Interviewer: The target is a bacterial UBC core domain-containing protein: MDFTLPEEDIEFLNNLGLRWEALSNAGLWLLIYDYPIPEGYNTSTVQIALMISPNYPAAEIDMAYFFPALQKKNGRTISALSYQIIDGRSFQRWSRHREPGEWRPGVDNVQTHLTLVDNWVLNDLKR

The starting minibinder is: MSRQDFFKKNLLLDQLKKEMVEAGQSPDFIRKTLKAMEKLANKDIEKNNKEAEELIEFFEELKKQ

Predicted starting complex, target first:
């Protein structure tokens, strides 16, 4: 564990029951393993990487990164993607954002960001 | 917990957070409410989802005032 998250986030991650790591290499990265993916994608689980600002939780968590890359079974494309090497693997970045001012320190955290990411992944199946 | 229940729960928690923010609830109240609803989800997902939906309806009504 290369950096420390707030105690509330550590408690949440431990209760989630999935392996996770906090890595400091070309940024601060929270990696979560075997994260569930809904039916309709090429895989049932992924690694998620989240970039953590040094000013988190005052600064937001933004976007989400997946390995392996997600593809929809229906053959439709996912928009606004790019790829980045994180921890030696090419993660698929989803360029999705909260509205300006939507991040609320004291409310928003790793858990609320993951629920937003789940929403993004589920909503893309409708497109 | 099934994958379906996992995502259903998280969608409701996201919706509940948004409704409480729009209703002007305090950060402390929002945090405590989200924690309580998730804890209950792990014990009775069907019951907790119904309770969260009722709470969302309550805050939607508050926004109209």
């Amino acid at each position: 564990m290369d950096f420390t998250l707030p105690e509330e986030d550590i408690e949440f991650l431990n209760n989630l029951g999935l392996r996770w790591e906090a890595l400091s290499n070309a940024g601060l990265w929270l990696l979560i393993y075997d994260y569930p993916i809904p039916e309709g994608y090429n895989t049932s689980t992924v690694q998620i990487a989240l970039m953590i600002s040094p000013n988190y939780p005052a600064a937001e968590i933004d976007m989400a990164y997946f390995f392996p890359a997600l593809q929809k079974k229906n053959g439709r494309t996912i928009s606004a993607l790019s790829y980045q090497i994180i921890d030696g693997r090419s993660f698929q970045r989803w360029s999705r954002h909260r509205e300006p001012g939507e991040w609320r320190p004291g409310v928003d955290n790793v858990q609320t960001h993951l629920t937003l990411v789940d929403n993004w992944v589920l909503n893309d199946l409708k497109r | 917990m099934s994958r379906q229940d996992f995502f259903k729960k998280n969608l409701l928690l996201d919706q509940l957070k948004k409704e409480m923010v729009e209703a002007g609830q305090s950060p402390d109240f929002i945090r405590k409410t989200l924690k309580a609803m998730e804890k209950l989800a792990n014990k009775d997902i069907e019951k907790n989802n119904k309770e969260a939906e009722e709470l969302i309806e309550f805050f939607e009504e508050l926004k109209k005032q």

All structures and binding outcomes here are computed predictions, not measurements. What happens with the binder swap E38→F?

Designer: It brings a large predicted loss. Binder E38, on helix 2, hydrogen bonds to target Q111, whereas with phenylalanine the binder has no reliable placement. A bulky, uncharged ring may suit this site poorly. The starting design remains the parent.

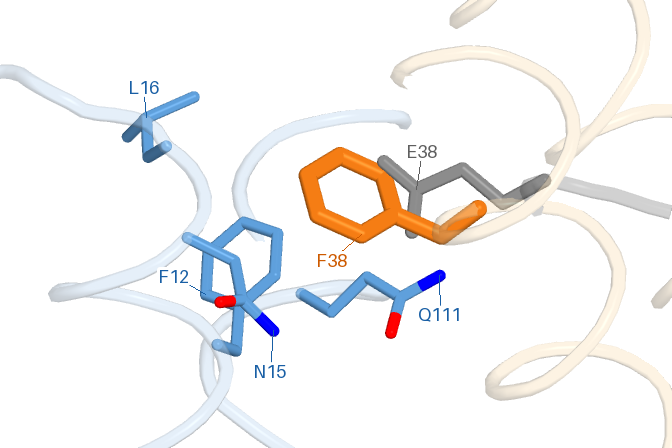
E38→F is shown with the old side chain in gray, the new one in orange, and target F12, N15, L16 and Q111 in blue. Here and below, any dashes link polar atoms that lie close in one sampled model; only those that persist from model to model count as bonds in the text.

Interviewer: What about R3→K with K9→R?

Designer: The modelled interface improves, and this becomes the parent. On helix 1, binder R3 lies against target P36 and S44, hydrogen bonds to the I37 backbone and forms a salt bridge with E39. K3 gives up that bridge but bonds to the backbones of both I37 and S44. Position 9 makes no lasting contact either way. Elsewhere, binder R31 reaches target V107 and Q111, while binder E38 trades its Q111 bond for contact with target F12. Neither swap can be credited alone.

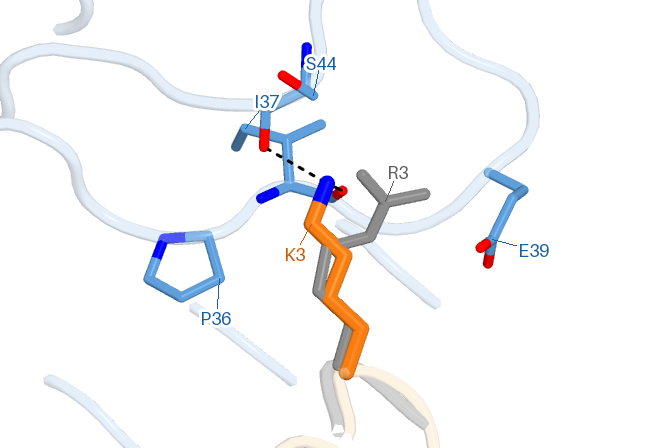
R3→K is shown beside target P36, I37, E39 and S44.

Interviewer: How do L11→D and K18→S fare together?

Designer: Predicted affinity decreases sharply, so the parent stays. Binder L11 rests against target N119 and L122, while K18 only grazes target E102. The candidate has no dependable bound position. Putting a charge beside L122 is a plausible cause, though the swaps are not separated.

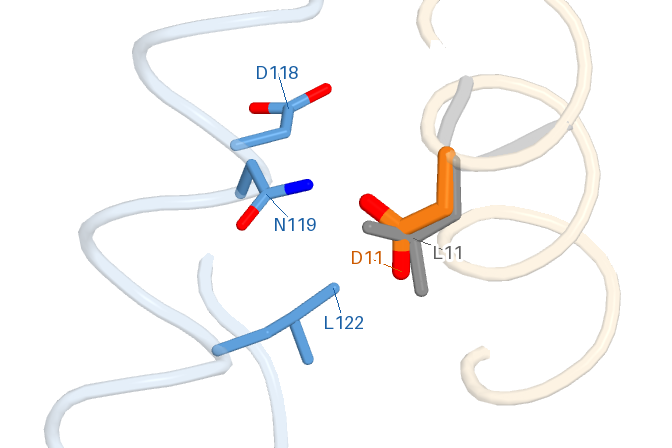
L11→D is overlaid on the parent's pose near target D118, N119 and L122.

Interviewer: And F6→L?

Designer: It is predicted to be strongly deleterious and is dropped. The binder's F6 ring lies against target Y35 and P36, and with leucine no convincing complex emerges. Aromatic rings pair well with tyrosine and proline, so being hydrophobic may not be enough here.

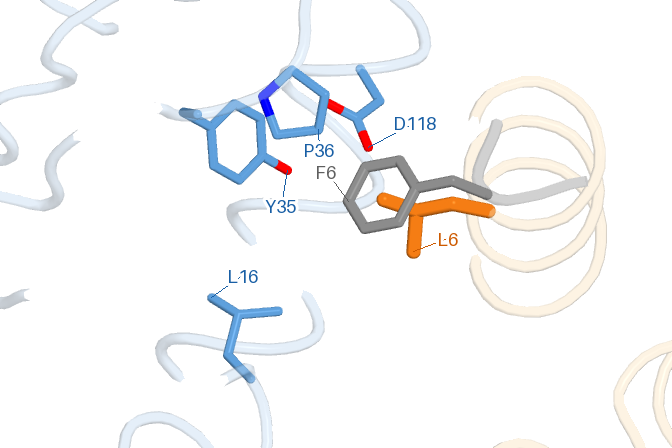
F6→L is shown with target L16, Y35, P36 and D118.

Interviewer: What comes of K3→R with L11→N?

Designer: A large predicted loss, leaving the parent unchanged. Binder K3 bonds to the target backbone and L11 meets target N119 and L122, but this candidate cannot be placed reliably. Since the starting design accommodates R3, suspicion falls on replacing leucine with polar asparagine.

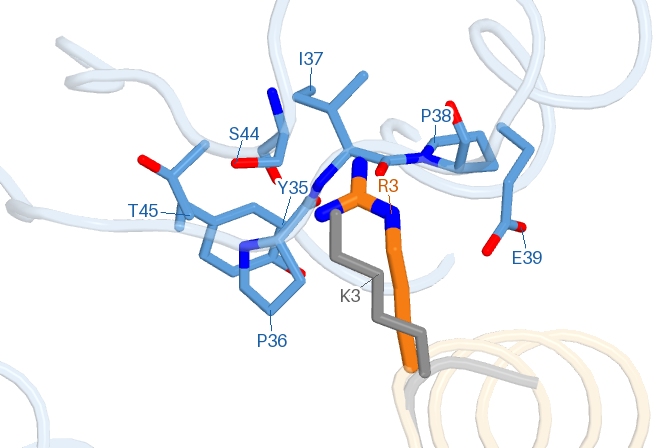
K3→R is overlaid on the parent's pose near target P36, I37, E39 and S44.

Interviewer: How about F7→L with L11→F?

Designer: The modelled interface deteriorates severely, and neither is kept. Binder F7 nestles among target P36, I37, P38, D118 and L122, with binder L11 also touching L122. Exchanging their side chains leaves the binding mode uncertain. The composition is unchanged, which suggests that shape matters at one or both sites.

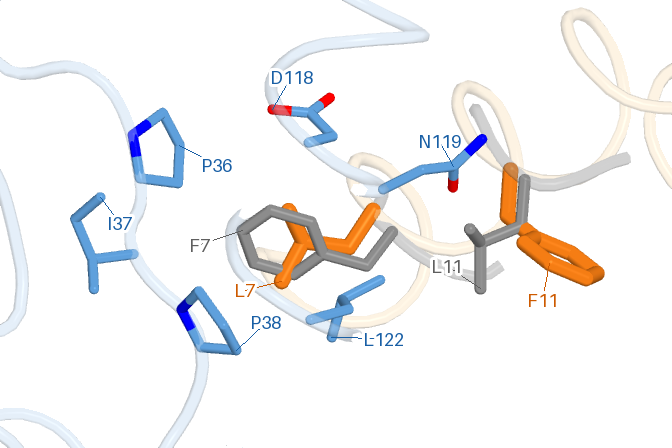
F7→L and L11→F are shown with target P36, I37, P38, D118, N119 and L122.

Interviewer: What does E38→Q do?

Designer: Predicted affinity decreases greatly, so E38 stays. The glutamate touches target F12, and glutamine keeps that contact while also touching and hydrogen bonding to Q111. However, binder K17 loses target T112, and binder R31 loses target V107 and Q111. The local contacts do not explain so large a loss. As phenylalanine also fares badly, the negative charge may matter.

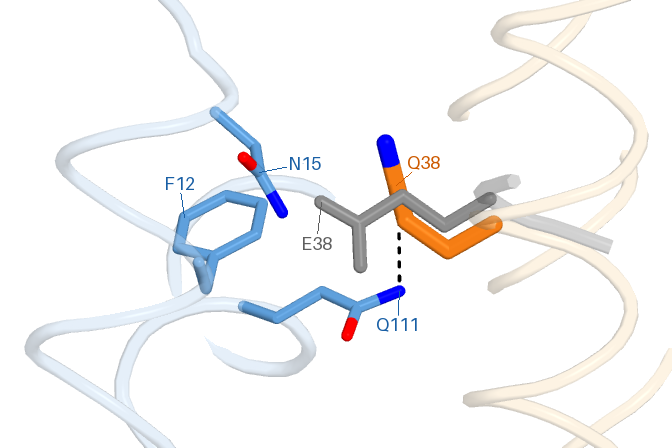
E38→Q is shown beside target F12, N15 and Q111.

Interviewer: And F7→Q?

Designer: The predicted loss is large, and the parent stands. Binder F7 spans the target patch from P36 to L122, while glutamine yields no trustworthy arrangement. This swap isolates position 7, and suggests that a flexible amide cannot replace the ring on this largely nonpolar surface.

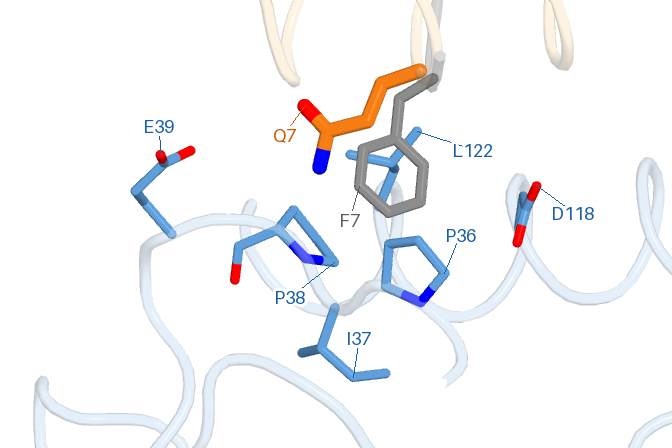
F7→Q is overlaid on the parent's pose among target P36, I37, P38, D118 and L122.

Interviewer: What happens with V21→R?

Designer: Predicted affinity increases, making this the parent. Binder V21, on helix 1, touches target R104. Arginine keeps that contact and hydrogen bonds to the backbone of target loop residues G101 and E102. Its reach appears to outweigh the nearby positive charge of R104. Some contacts go: binder I30 with target V107, binder R31 with target Q111, and the salt bridge from binder K35 to target E11.

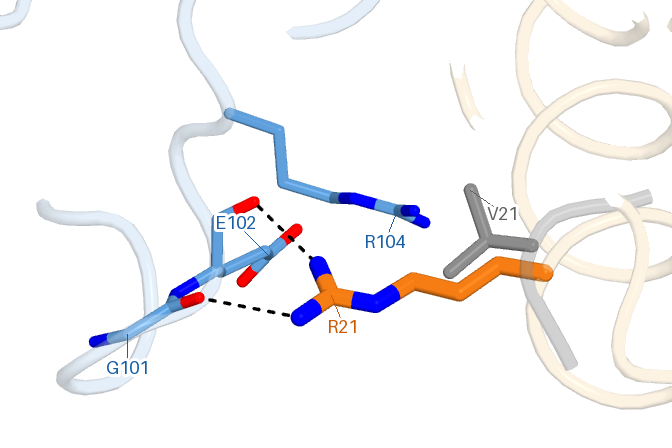
V21→R is shown with target G101, E102 and R104.

Interviewer: How does the candidate with L13→F and D14→Y do?

Designer: It gives a predicted gain, and both swaps carry forward. Binder L13 only brushes target Q111 and T115, whereas F13 settles against both and T112. Binder D14 hydrogen bonds to target N119, while Y14 lies against T115, L116 and N119. The rings probably cover this target helix more fully, though their separate contributions are unknown. Binder R21 also gains packing against target E102, while binder N10 and K17 lose packing against target D118 and V107, respectively.

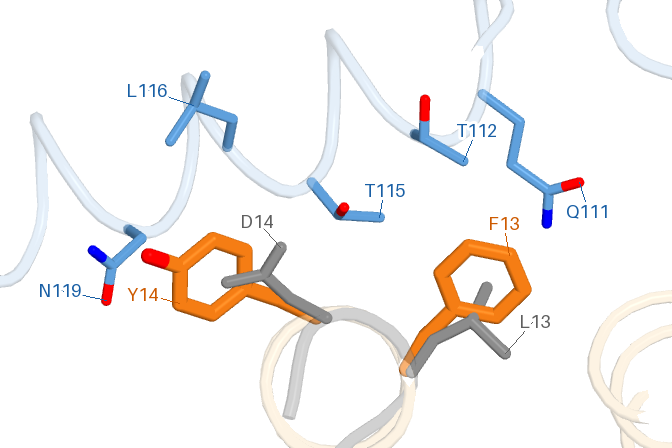
L13→F and D14→Y are shown with target Q111, T112, T115, L116 and N119.

Interviewer: What about F7→I with R21→I?

Designer: The pair is predicted to be highly deleterious and is discarded. It removes both the binder ring beside target P36 and L122 and the arginine that bonds to the target G101 backbone. No reliable complex is modelled, and either swap could be responsible.

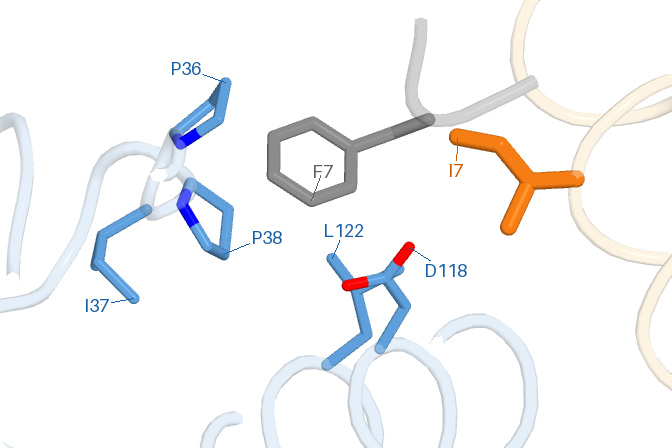
F7→I is overlaid on the parent's pose near target P36, I37, P38, D118 and L122.

Interviewer: And F13→T with K17→R?

Designer: The modelled interface deteriorates sharply, so the parent is retained. Binder F13 covers target Q111, T112 and T115, while K17 touches T112 and forms a salt bridge with target D108. The candidate's placement is too uncertain to assign contacts. Threonine offers less surface, and arginine keeps the charge in a different shape, so either might disturb the fit.

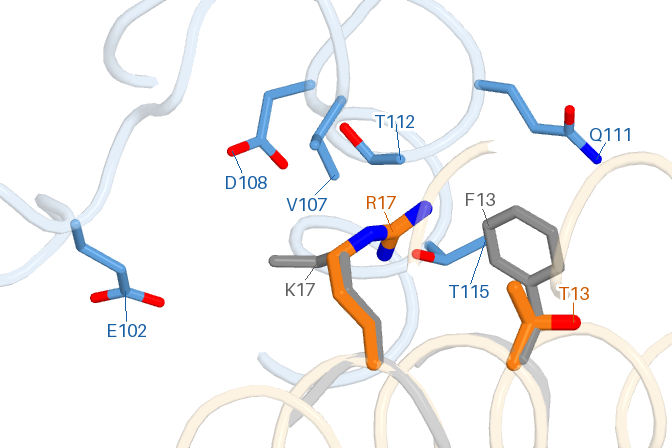
F13→T and K17→R are overlaid on the parent's pose near target V107, D108, Q111, T112 and T115.

Interviewer: What does R31→K do?

Designer: It is predicted to be beneficial, and the candidate becomes the parent. On helix 2, binder R31 now only skims target G106 and V107. Lysine instead forms a salt bridge with target E8, and binder K17 regains contact with V107. With the charge unchanged, the gain probably reflects better positioning.

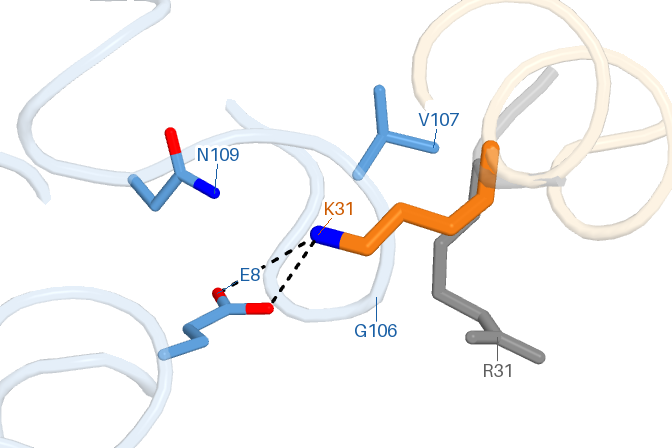
R31→K is shown with target E8, G106, V107 and N109.

Interviewer: How about F7→V with E38→S?

Designer: Predicted affinity decreases steeply, and neither is adopted. Binder F7 is well seated between target P36 and L122, while E38 by now hardly meets target Q111. The candidate finds no convincing position. Single swaps at each site also give large predicted losses, so both may contribute.

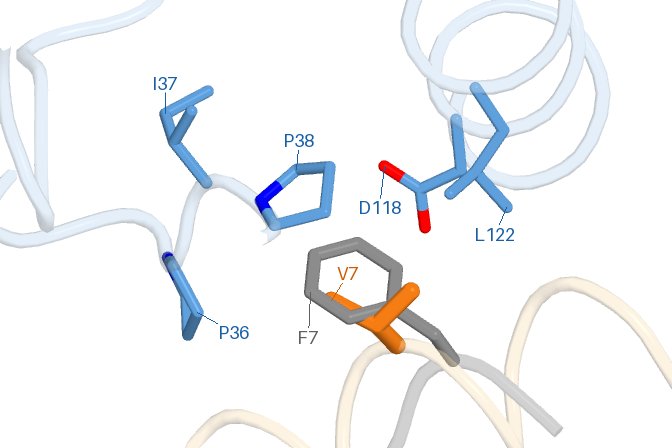
F7→V is shown among target P36, I37, P38, D118 and L122.

Interviewer: What follows from Y14→H with K31→R?

Designer: A predicted loss, so the parent holds. Binder H14 touches target T115, L116 and N119, as tyrosine does. Binder R31, however, loses the bridge to target E8 and merely grazes G106, and binder K17 loses target V107. Undoing the earlier lysine swap could explain the result, leaving histidine's own effect unclear.

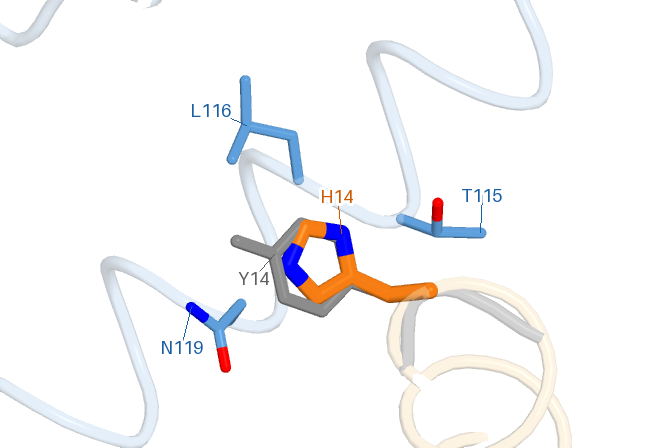
Y14→H is shown beside target T115, L116 and N119.

Interviewer: And K35→L?

Designer: The modelled interface deteriorates, and the swap is not kept. Binder K35, on helix 2, lightly touches target E8, whereas leucine makes no persistent contact. Binder K31 gains contact with target G106. These changes do not clearly explain the loss, although positive charge near E8 may help.

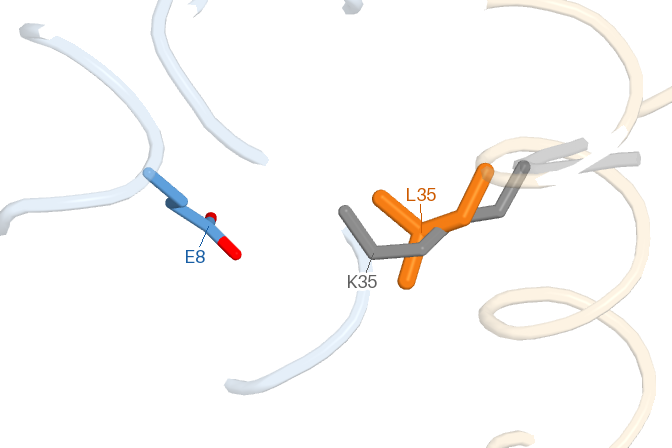
K35→L is shown near target E8.

Interviewer: Which design comes out best overall?

Designer: The one carrying R3→K, K9→R, L13→F, D14→Y, V21→R and R31→K, a large predicted gain over the start with a confidently modelled interface. Its sequence is: MSKQDFFKRNLLFYQLKKEMREAGQSPDFIKKTLKAMEKLANKDIEKNNKEAEELIEFFEELKKQ

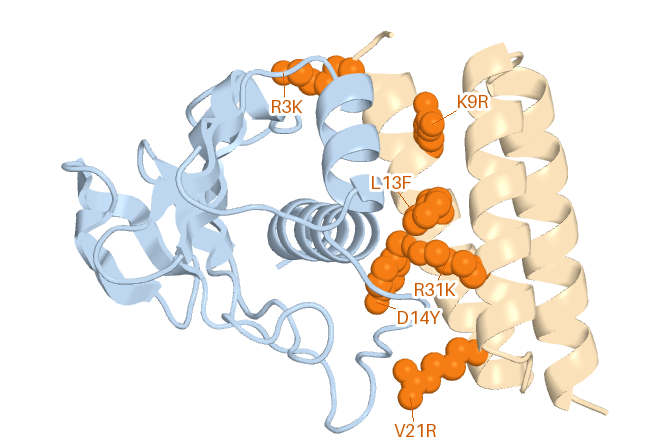
The whole final complex is shown with the target in pale blue, the binder in pale orange and side chains that differ from the start as orange spheres.

Interviewer: What does this target want from a binder?

Designer: The predictions favor an interface carried mainly by helix 1. Binder F6 sits against target Y35 and P36, and binder F7 fits between the target's P36 to P38 stretch and L122, with a leucine beside it at binder position 11. Aromatic F13 and Y14 are favored as a pair along the target helix from Q111 to N119.

Around that core, the predictions favor polar side chains with suitable reach. Binder K3 and R21 bond to target loop backbones, while binder K17 and K31 pair with target D108 and E8, respectively. Binder N10 bonds to target D118, though no swap tests it.

They disfavor replacing the rings at binder positions 6 and 7 and, judging only from paired swaps, making position 11 polar. They also favor keeping binder K35 and E38, where uncharged replacements lower predicted affinity even though both residues make little direct contact.